The site considered here, on an Actinomycetota protein of the dual specificity phosphatase family, is chemically mixed. Leucine, valine and alanine side chains lie among glycines, exposed backbone groups and a few polar or charged residues. A binder has to cover the nonpolar surface while paying for any polar group that it takes away from water.

Target sequence: MRLWTVRVGAGAVSVVSRPLGDELLVSELTEIREAGVDVLVSLLERTELPLAGLVDEELAAPFVGLAFHHLPTADQTPPDCAEPTLTLVSELAGRVLAGAHVAAHCHAGHGRSPALAAAVLVMTGLSAQEAMEALSHARGRTGPHRRAQREWVRWIAEAHQQRSSPS

The binder is a nanobody of 118 residues, and its starting sequence is: EVQLQASGGGLVQPGGSLRLSCAASGIVSSIIIMSWYRQAPGKQREVVATITRRGLTGYQDSVEGRFTISRDMAKNTVYLQMNSLKPEDTAVYFCNAFARGSIMKSYWGQGTQVTVSS

Co-folded model of the target and the binder:
């Protein structure tokens, strides 16, 4: 298991390597929890789950003390722009603001999960550029991999600005 | 540089209320997150409530529904309204600002004592 972490305020946001599945699933999720992760987000499409051995991931995670969210996202694409997705990213940021450690995984960790992790950091107050740079530094590689994923992070930053009005 | 001045602590009976204030000065435009932490004797300092510049909040489970963090942008001040206080809330409360600079950095105010006792 590999975990690439950006600390922000009282909490943290990470990209985590995809858990090994099937008979190793519970031990892999336990390792993630013991590393201090409170919330795990999977970006895998439902069609990816059987081959990865992760069909049971959502049901298994609470048994090891992980809150779990599933945001199916096609490989090489960003998450969607719908209101439920904005709400989820905002709720994850709220958990981070309360001191939680949120981690996201996809298949390879180069695109989808860095995009979600960056979006959560943006909601805590970083700019899109700051969030992506912090994650790239922690991971030792640039990301999110695709231009559309990086543009989605910038869109999250703009959408958050328009919904949030300090007064 | 950011400086934080916390106030509003005191002695209160169980079920009572207090309002803490944290005034920020210095390079306040650099602040992205403001938080209240608390530390009871012999325990580690823990985050209680947090608010961002855009108004997103986060609360520790034990205080959610009882405490409210808010801000006055014109005064660069963050408040913690503490209702339905319990003896378990007894601690020194600290204000914290997480700010951008050459590196991201936390700034701390001095503590203010909150004591909940019958």
């Amino acid at each position: 298991m590999r975990l690439w972490t950006v600390r922000v305020g009282a909490g943290a946001v990470s990209v985590v390597s995809r858990p090994l599945g099937d008979e190793l699933l519970v031990s892999e999720l336990t390792e993630i929890r013991e590393a201090g992760v409170d919330v795990l987000v999977s970006l895998l499409e439902r069609t990816e789950l059987p081959l990865a051995g992760l069909v049971d991931e959502e049901l298994a995670a609470p048994f090891v003390g992980l809150a779990f969210h599933h945001l199916p996202t096609a490989d090489q694409t960003p998450p969607d722009c719908a209101e439920p997705t904005l709400t989820l990213v905002s709720e994850l940021a709220g958990r981070v603001l309360a001191g939680a450690h949120v981690a996201a995984h996809c298949h390879a960790g180069h695109g989808r999960s860095p995009a979600l992790a960056a979006a959560v950091l943006v909601m805590t107050g970083l700019s899109a550029q700051e969030a992506m740079e912090a994650l790239s530094h922690a991971r030792g590689r640039t990301g999110p991999h695709r231009r559309a994923q990086r543009e989605w992070v910038r869109w999250i930053a703009e959408a958050h600005q328009q919904r949030s009005s300090p007064s | 540089e950011v400086q934080l001045q916390a106030s509003g602590g005191g002695l209160v009976q169980p079920g009572g209320s207090l309002r803490l204030s944290c005034a920020a000065s210095g390079i306040v435009s650099s602040i992205i997150i403001m938080s209240w932490y608390r530390q009871a004797p012999g325990k580690q300092r823990e985050v209680v409530a947090t608010i961002t510049r855009r108004g997103l909040t986060g609360y520790q489970d034990s205080v959610e529904g009882r405490f409210t963090i808010s801000r006055d942008m014109a005064k660069n001040t963050v408040y913690l309204q503490m209702n339905s206080l319990k003896p378990e809330d007894t601690a020194v409360y600290f204000c914290n600002a997480f700010a951008r600079g050459s590196i991201m950095k936390s700034y701390w105010g001095q503590g203010t004592q909150v004591t909940v006792s019958s």

Residues are numbered sequentially along each chain, not by an antibody scheme. All structures and statements about binding come from predictions of the interface, with no experiment behind them.

At the start, the binder's Ile33, Thr50, Thr52 and Leu56 gather around target Leu97, at the end of a helix. Binder Phe98 lies against target Val8 and Gly9, while framework residues Tyr37 and Val47 meet target Ala10. Binder Arg54 reaches the target's C-terminal helix, and Arg100 forms a salt bridge with target Glu130 and a hydrogen bond to the backbone of Gly125.

## Step 1: Leucine at 104

Leucine in place of Met104, in the binder's CDR3, is expected to reduce affinity sharply. Methionine only grazes target Leu126 and Glu130, yet with leucine no reliable binding pose emerges. Branching may make leucine harder to accommodate, but such light contacts do not explain so large a loss. The starting design is kept.

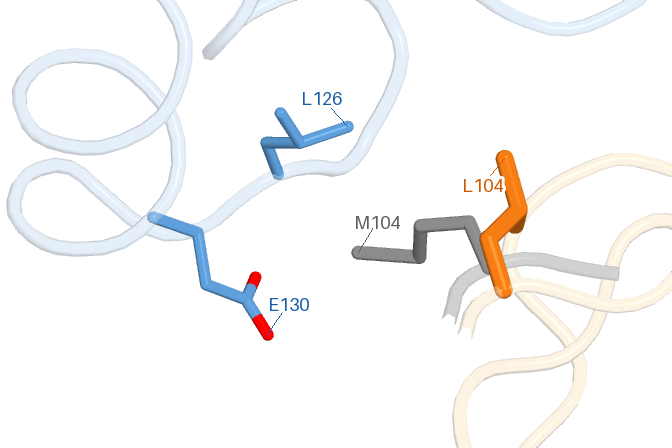
Leucine (orange) in place of Met104 (gray), overlaid on the earlier pose, with target Leu126 and Glu130 (blue). These views use one predicted model apiece and draw its polar contacts as dashes; only those that persist from model to model count as bonds in the text.

## Step 2: Phenylalanine at 50

With phenylalanine in place of Thr50 in CDR2, the modelled interface deteriorates severely. Threonine rests against target Leu97 and hydrogen-bonds to its backbone, whereas the variant has no dependable pose. Phenylalanine lacks a hydroxyl and is much larger, so lost bonding and crowding may both contribute. Thr50 stays.

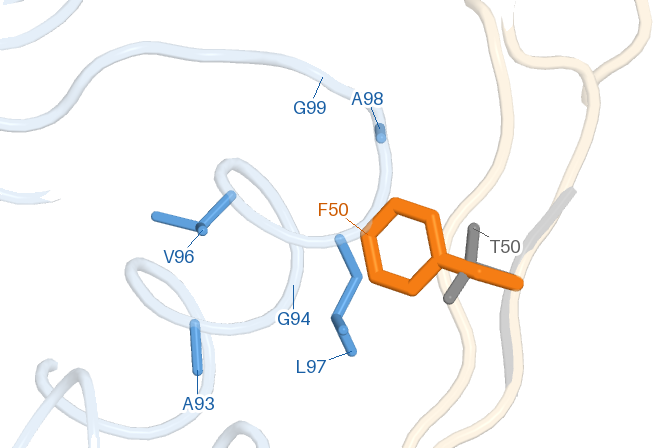
Phenylalanine in place of Thr50, overlaid on the earlier pose near target Leu97 and its neighbours.

## Step 3: Phenylalanine at 104

Phenylalanine in place of the binder's Met104 is predicted to improve binding. The ring packs against target Leu126 and Glu130, which methionine only brushes. Since leucine is also nonpolar, shape probably matters: a flat ring can cover both a leucine side chain and the methylene groups of a glutamate. This variant becomes the best design so far.

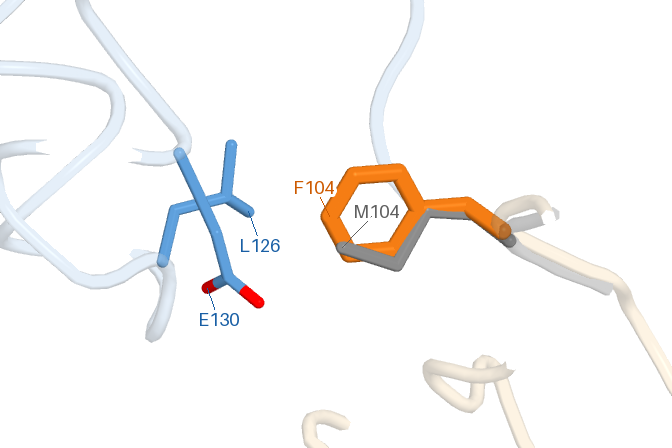
Phenylalanine in place of Met104, beside target Leu126 and Glu130.

## Step 4: Phenylalanine at 33

Phenylalanine in place of Ile33, in CDR1, is expected to enhance affinity. It keeps isoleucine's contacts with target Leu97 and Thr124 and also reaches Val8 and Gly9. The neighbouring binder residue, Ile32, gains contact with target Leu126. The larger side chain seems to fill the space between separate segments of the target, and it is carried forward with Phe104.

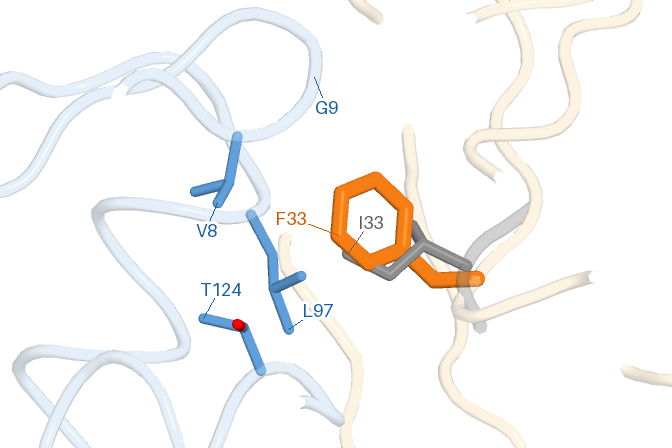
Phenylalanine in place of Ile33, among target Val8, Gly9, Leu97 and Thr124.

## Step 5: Aspartate at 33

A design with aspartate in place of Phe33 is expected to be a much weaker binder. The ring's packing against target Val8, Gly9, Leu97 and Thr124 gives way to an uncertain pose. A carboxylate is costly to strip of water, and none of these residues offers a positive charge in return, which may account for the loss. Phe33 is retained.

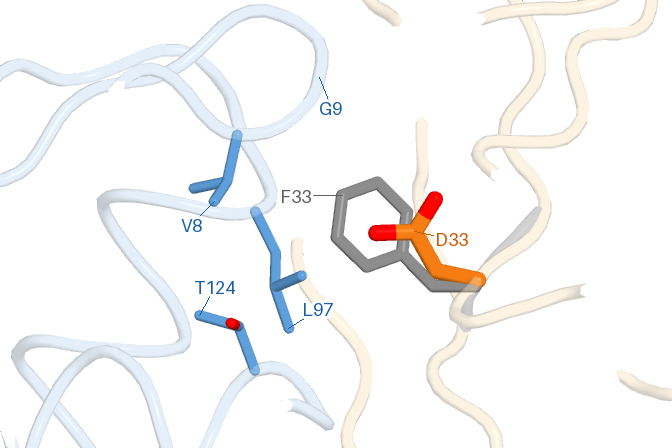
Aspartate in place of Phe33, overlaid on the earlier pose among target Val8, Gly9, Leu97 and Thr124.

## Step 6: Tyrosine at 33

Tyrosine in place of the binder's Phe33 is predicted to impair binding. It still packs against target Leu97 and Thr124, but now meets Val8 and Gly9 through hydrogen bonds to their backbone. New hydrogen bonds need not be a net gain, and here they may not repay the cost of burying and fitting the hydroxyl. Phenylalanine stays.

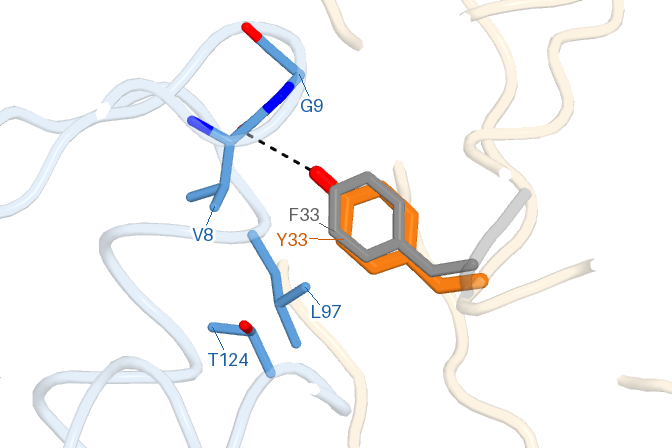
Tyrosine in place of Phe33, with target Val8, Gly9, Leu97 and Thr124.

## Step 7: Histidine at 98

Histidine in place of Phe98, in CDR3, is predicted to diminish binding greatly. Phenylalanine lies on target Val8 and Gly9, but the histidine variant cannot be placed with confidence. Glycine has no side chain, so a ring can approach its backbone closely. The smaller, more polar imidazole is presumably a poor cover for this patch, and Phe98 is kept.

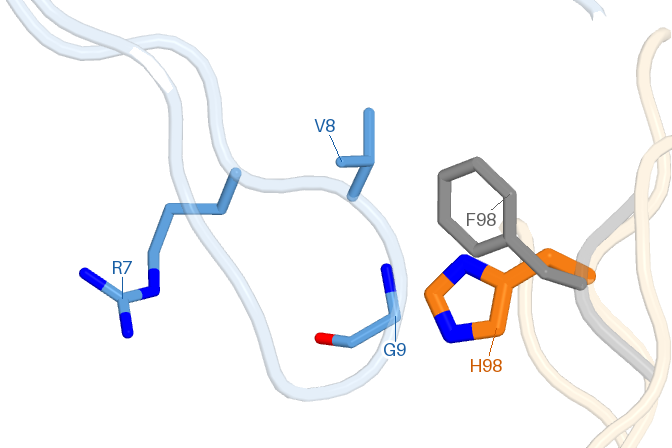
Histidine in place of Phe98, overlaid on the earlier pose beside target Arg7, Val8 and Gly9.

## Step 8: Leucine at 54

The modelled interface improves with leucine in place of Arg54 in CDR2. Both residues pack against target His160, Gln161 and Ser164 in the C-terminal helix, and the backbone of Leu54 adds a hydrogen bond to Ser164. Arginine makes no salt bridge here, so leucine may supply the useful packing without an unpaired charge. The best design so far now carries Phe33, Leu54 and Phe104.

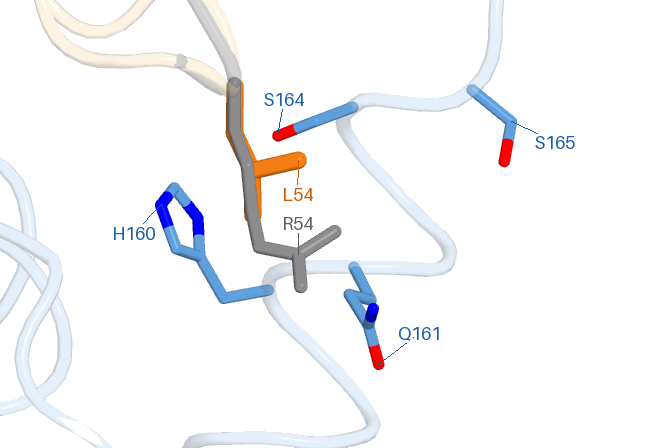
Leucine in place of Arg54, against target His160, Gln161, Ser164 and Ser165.

## Step 9: Methionine at 59

Methionine in place of the binder's Tyr59 leaves predicted binding about the same. Either side chain makes only glancing contact with target Ala98, suggesting that this part of CDR2 contributes little. The substitution is not adopted.

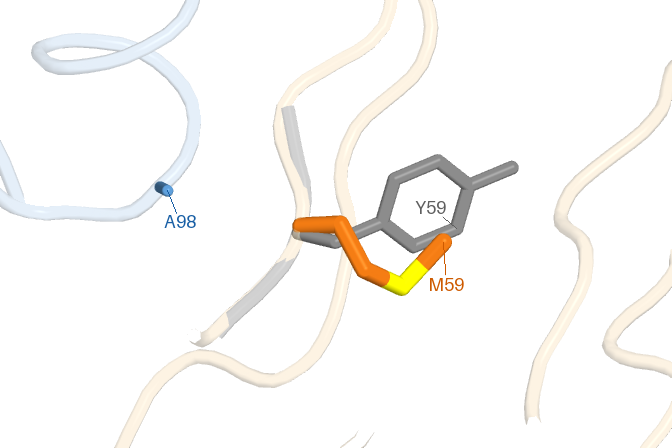
Methionine in place of Tyr59, near target Ala98.

## Step 10: Tyrosine at 33, with Leu54

Tyrosine in place of Phe33, now in a binder carrying Leu54, is again expected to reduce affinity. As before, packing on target Val8 and Gly9 is exchanged for hydrogen bonds to their backbone, while contact with Leu97 and Thr124 persists. Seeing this in both backgrounds strengthens the inference that a hydroxyl on this ring is a liability. Phe33 remains.

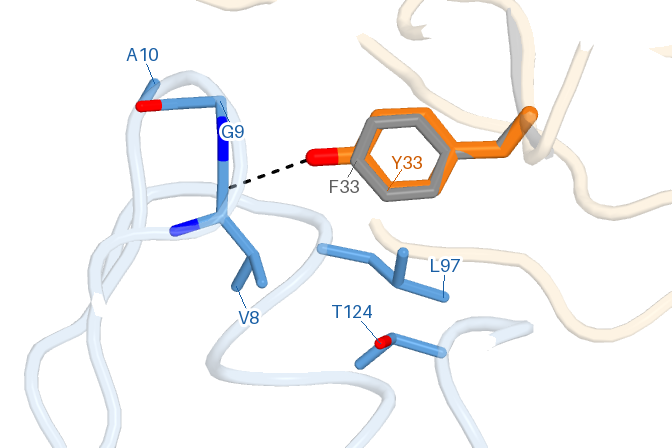
Tyrosine in place of Phe33, with target Val8, Gly9, Ala10, Leu97 and Thr124.

## Step 11: Tyrosine at 104

With tyrosine in place of the binder's Phe104, expected affinity is essentially unchanged. Tyrosine touches target Leu126 and Glu130 more lightly than phenylalanine does, so closeness of packing cannot be the whole explanation at this position. An aromatic ring seems to serve with or without a hydroxyl. The design keeps Phe104.

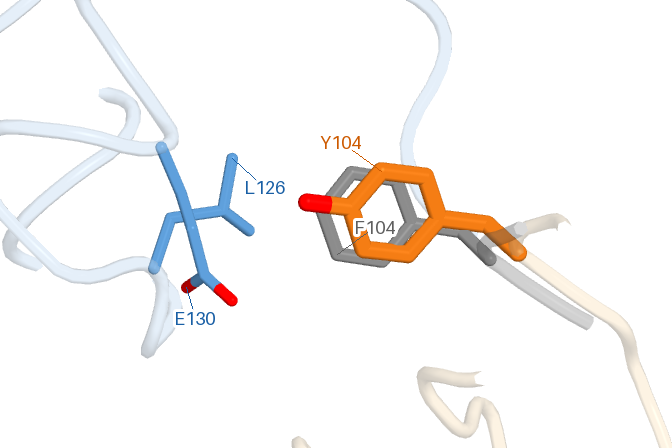
Tyrosine in place of Phe104, beside target Leu126 and Glu130.

## Step 12: Asparagine at 57

Asparagine in place of Thr57, in CDR2, makes no appreciable difference to the modelled interface. Both small polar residues merely skim target Gly94 and Leu97, so there is probably little to gain or lose in the exchange. Threonine is retained.

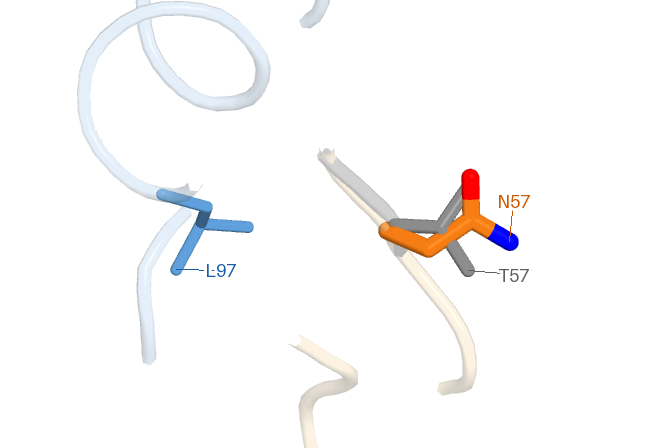
Asparagine in place of Thr57, near target Leu97.

## Step 13: Serine at 50

A design with serine in place of Thr50 is expected to bind about as well as the best design so far. Serine preserves both the packing on target Leu97 and the hydrogen bond to its backbone. Set beside the phenylalanine result, this suggests that small size and a hydroxyl matter, while threonine's methyl group is dispensable. Thr50 stays.

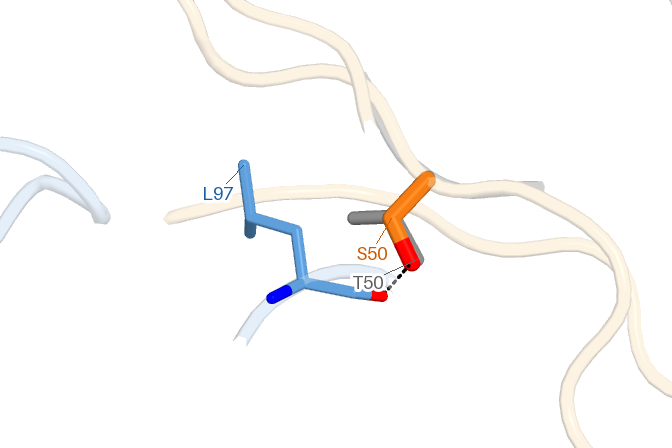
Serine in place of Thr50, against target Leu97.

## Step 14: Glutamine at 33

Predicted binding holds roughly steady with glutamine in place of the binder's Phe33. Glutamine packs on target Leu97 and hydrogen-bonds to the backbone of Thr124, but gives up Val8 and Gly9. Elsewhere, binder Ile32 loses contact with target Leu126, and binder Arg100 loses its hydrogen bond to Gly125.

The new bond may compensate, although the contacts do not fully explain the even result. Position 33 evidently can accept a neutral polar group, perhaps when the side chain is flexible enough to find a suitable partner. Phe33 is kept.

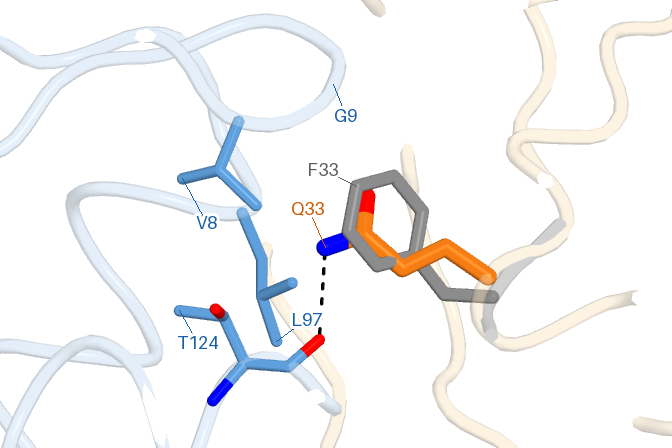
Glutamine in place of Phe33, among target Val8, Gly9, Leu97 and Thr124.

## Step 15: Alanine at 98

Alanine in place of the binder's Phe98 is predicted to impair binding. Unlike the ring, which covers target Val8 and Gly9, alanine makes no lasting contact. Binder Phe104 picks up target Val8 but leaves Glu130, while Phe33 loses target Thr124 and Ile32 loses target Leu126. Phe98 therefore seems to help position its neighbours, and it stays. Histidine's larger penalty at step 7 hints that a mismatched polar ring costs more than a gap.

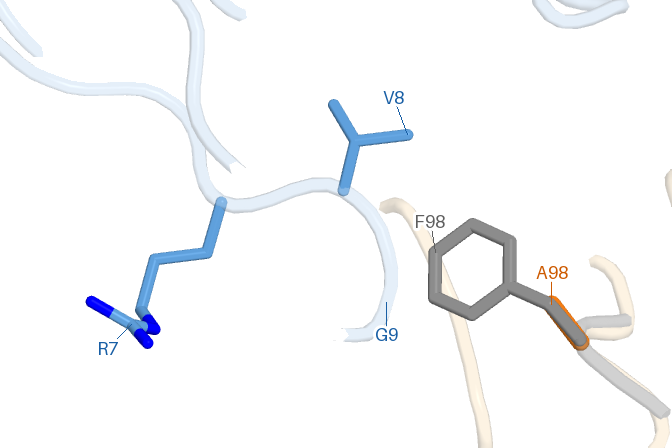
Alanine in place of Phe98, near target Arg7, Val8 and Gly9.

## Step 16: Serine at 54

Serine in place of the binder's Leu54 makes the modelled interface deteriorate drastically. Leucine packs on target His160, Gln161 and Ser164 and bonds to Ser164 through its own backbone. Serine could in principle make that same bond, yet no convincing pose results. Because arginine and leucine both support a complex, the likely need is enough side chain to pack against the helix. Leu54 is retained.

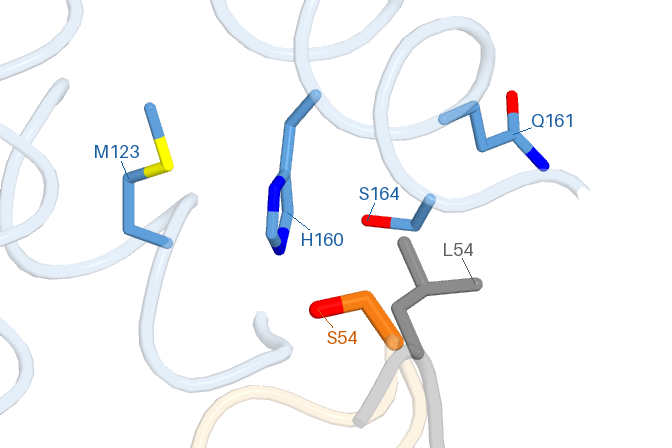
Serine in place of Leu54, overlaid on the earlier pose near target Met123, His160, Gln161 and Ser164.

## Step 17: Alanine at 56

Alanine in place of Leu56, in CDR2, has little effect on expected affinity. Leucine packs against target Ala93, Leu97 and Met123, whereas alanine makes only faint contact with Leu97, Met123 and His160. A visible hydrophobic contact is thus not always an important one, perhaps because other binder residues still surround target Leu97. The substitution is not carried forward.

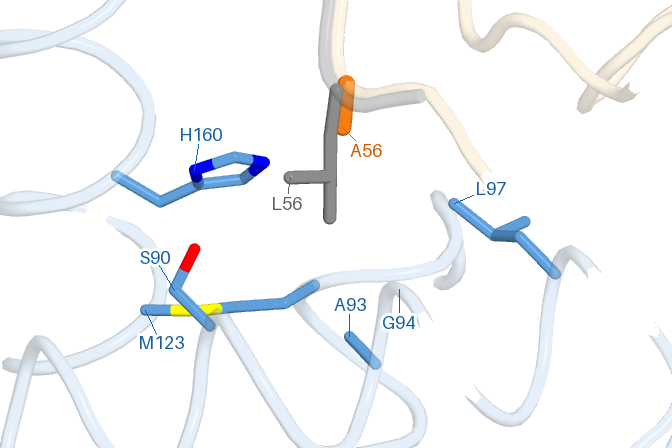
Alanine in place of Leu56, with target Ala93, Leu97, Met123, His160 and nearby residues.

## What the target asks of a binder

The best design overall is the one from step 8, with phenylalanine in place of Ile33, leucine in place of Arg54 and phenylalanine in place of Met104. Its interface is confidently modelled, and it is expected to be a much stronger binder than the starting design.

Final sequence: EVQLQASGGGLVQPGGSLRLSCAASGIVSSIIFMSWYRQAPGKQREVVATITRLGLTGYQDSVEGRFTISRDMAKNTVYLQMNSLKPEDTAVYFCNAFARGSIFKSYWGQGTQVTVSS

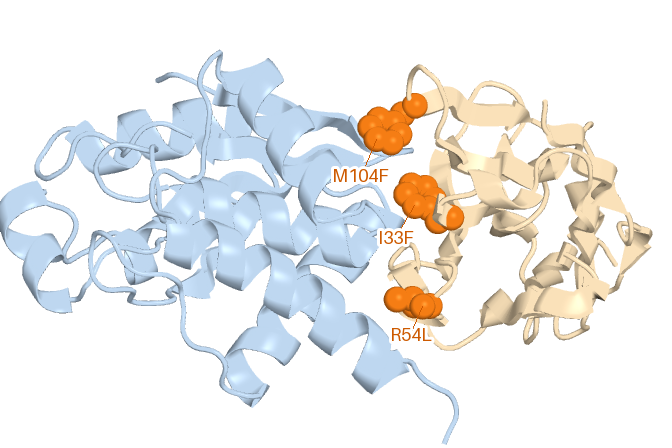
The whole final complex, with the target in pale blue, the binder in pale orange and the substituted side chains as orange spheres.

The predictions favor phenylalanine at binder position 98, over target Val8 and Gly9, and at 33, where it links that patch to Leu97 and Thr124. Glutamine is a comparable alternative at 33. They favor a small hydroxyl-bearing residue at 50 for the backbone of target Leu97, leucine at 54 against the C-terminal helix, and phenylalanine or tyrosine at 104 beside target Leu126 and Glu130.

Binder positions 56, 57 and 59 each tolerate the one substitution tried. Ile32, Tyr37, Val47, Thr52 and the salt-bridging Arg100 also meet the target, but their importance is untested.

The predictions argue against aspartate or tyrosine at 33, a bulky ring at 50, a side chain as short as serine at 54, histidine or alanine at 98, and leucine at 104. Overall they favor well-fitted nonpolar surface, with polar groups judged position by position, since an added hydrogen bond does not by itself ensure a better modelled interface.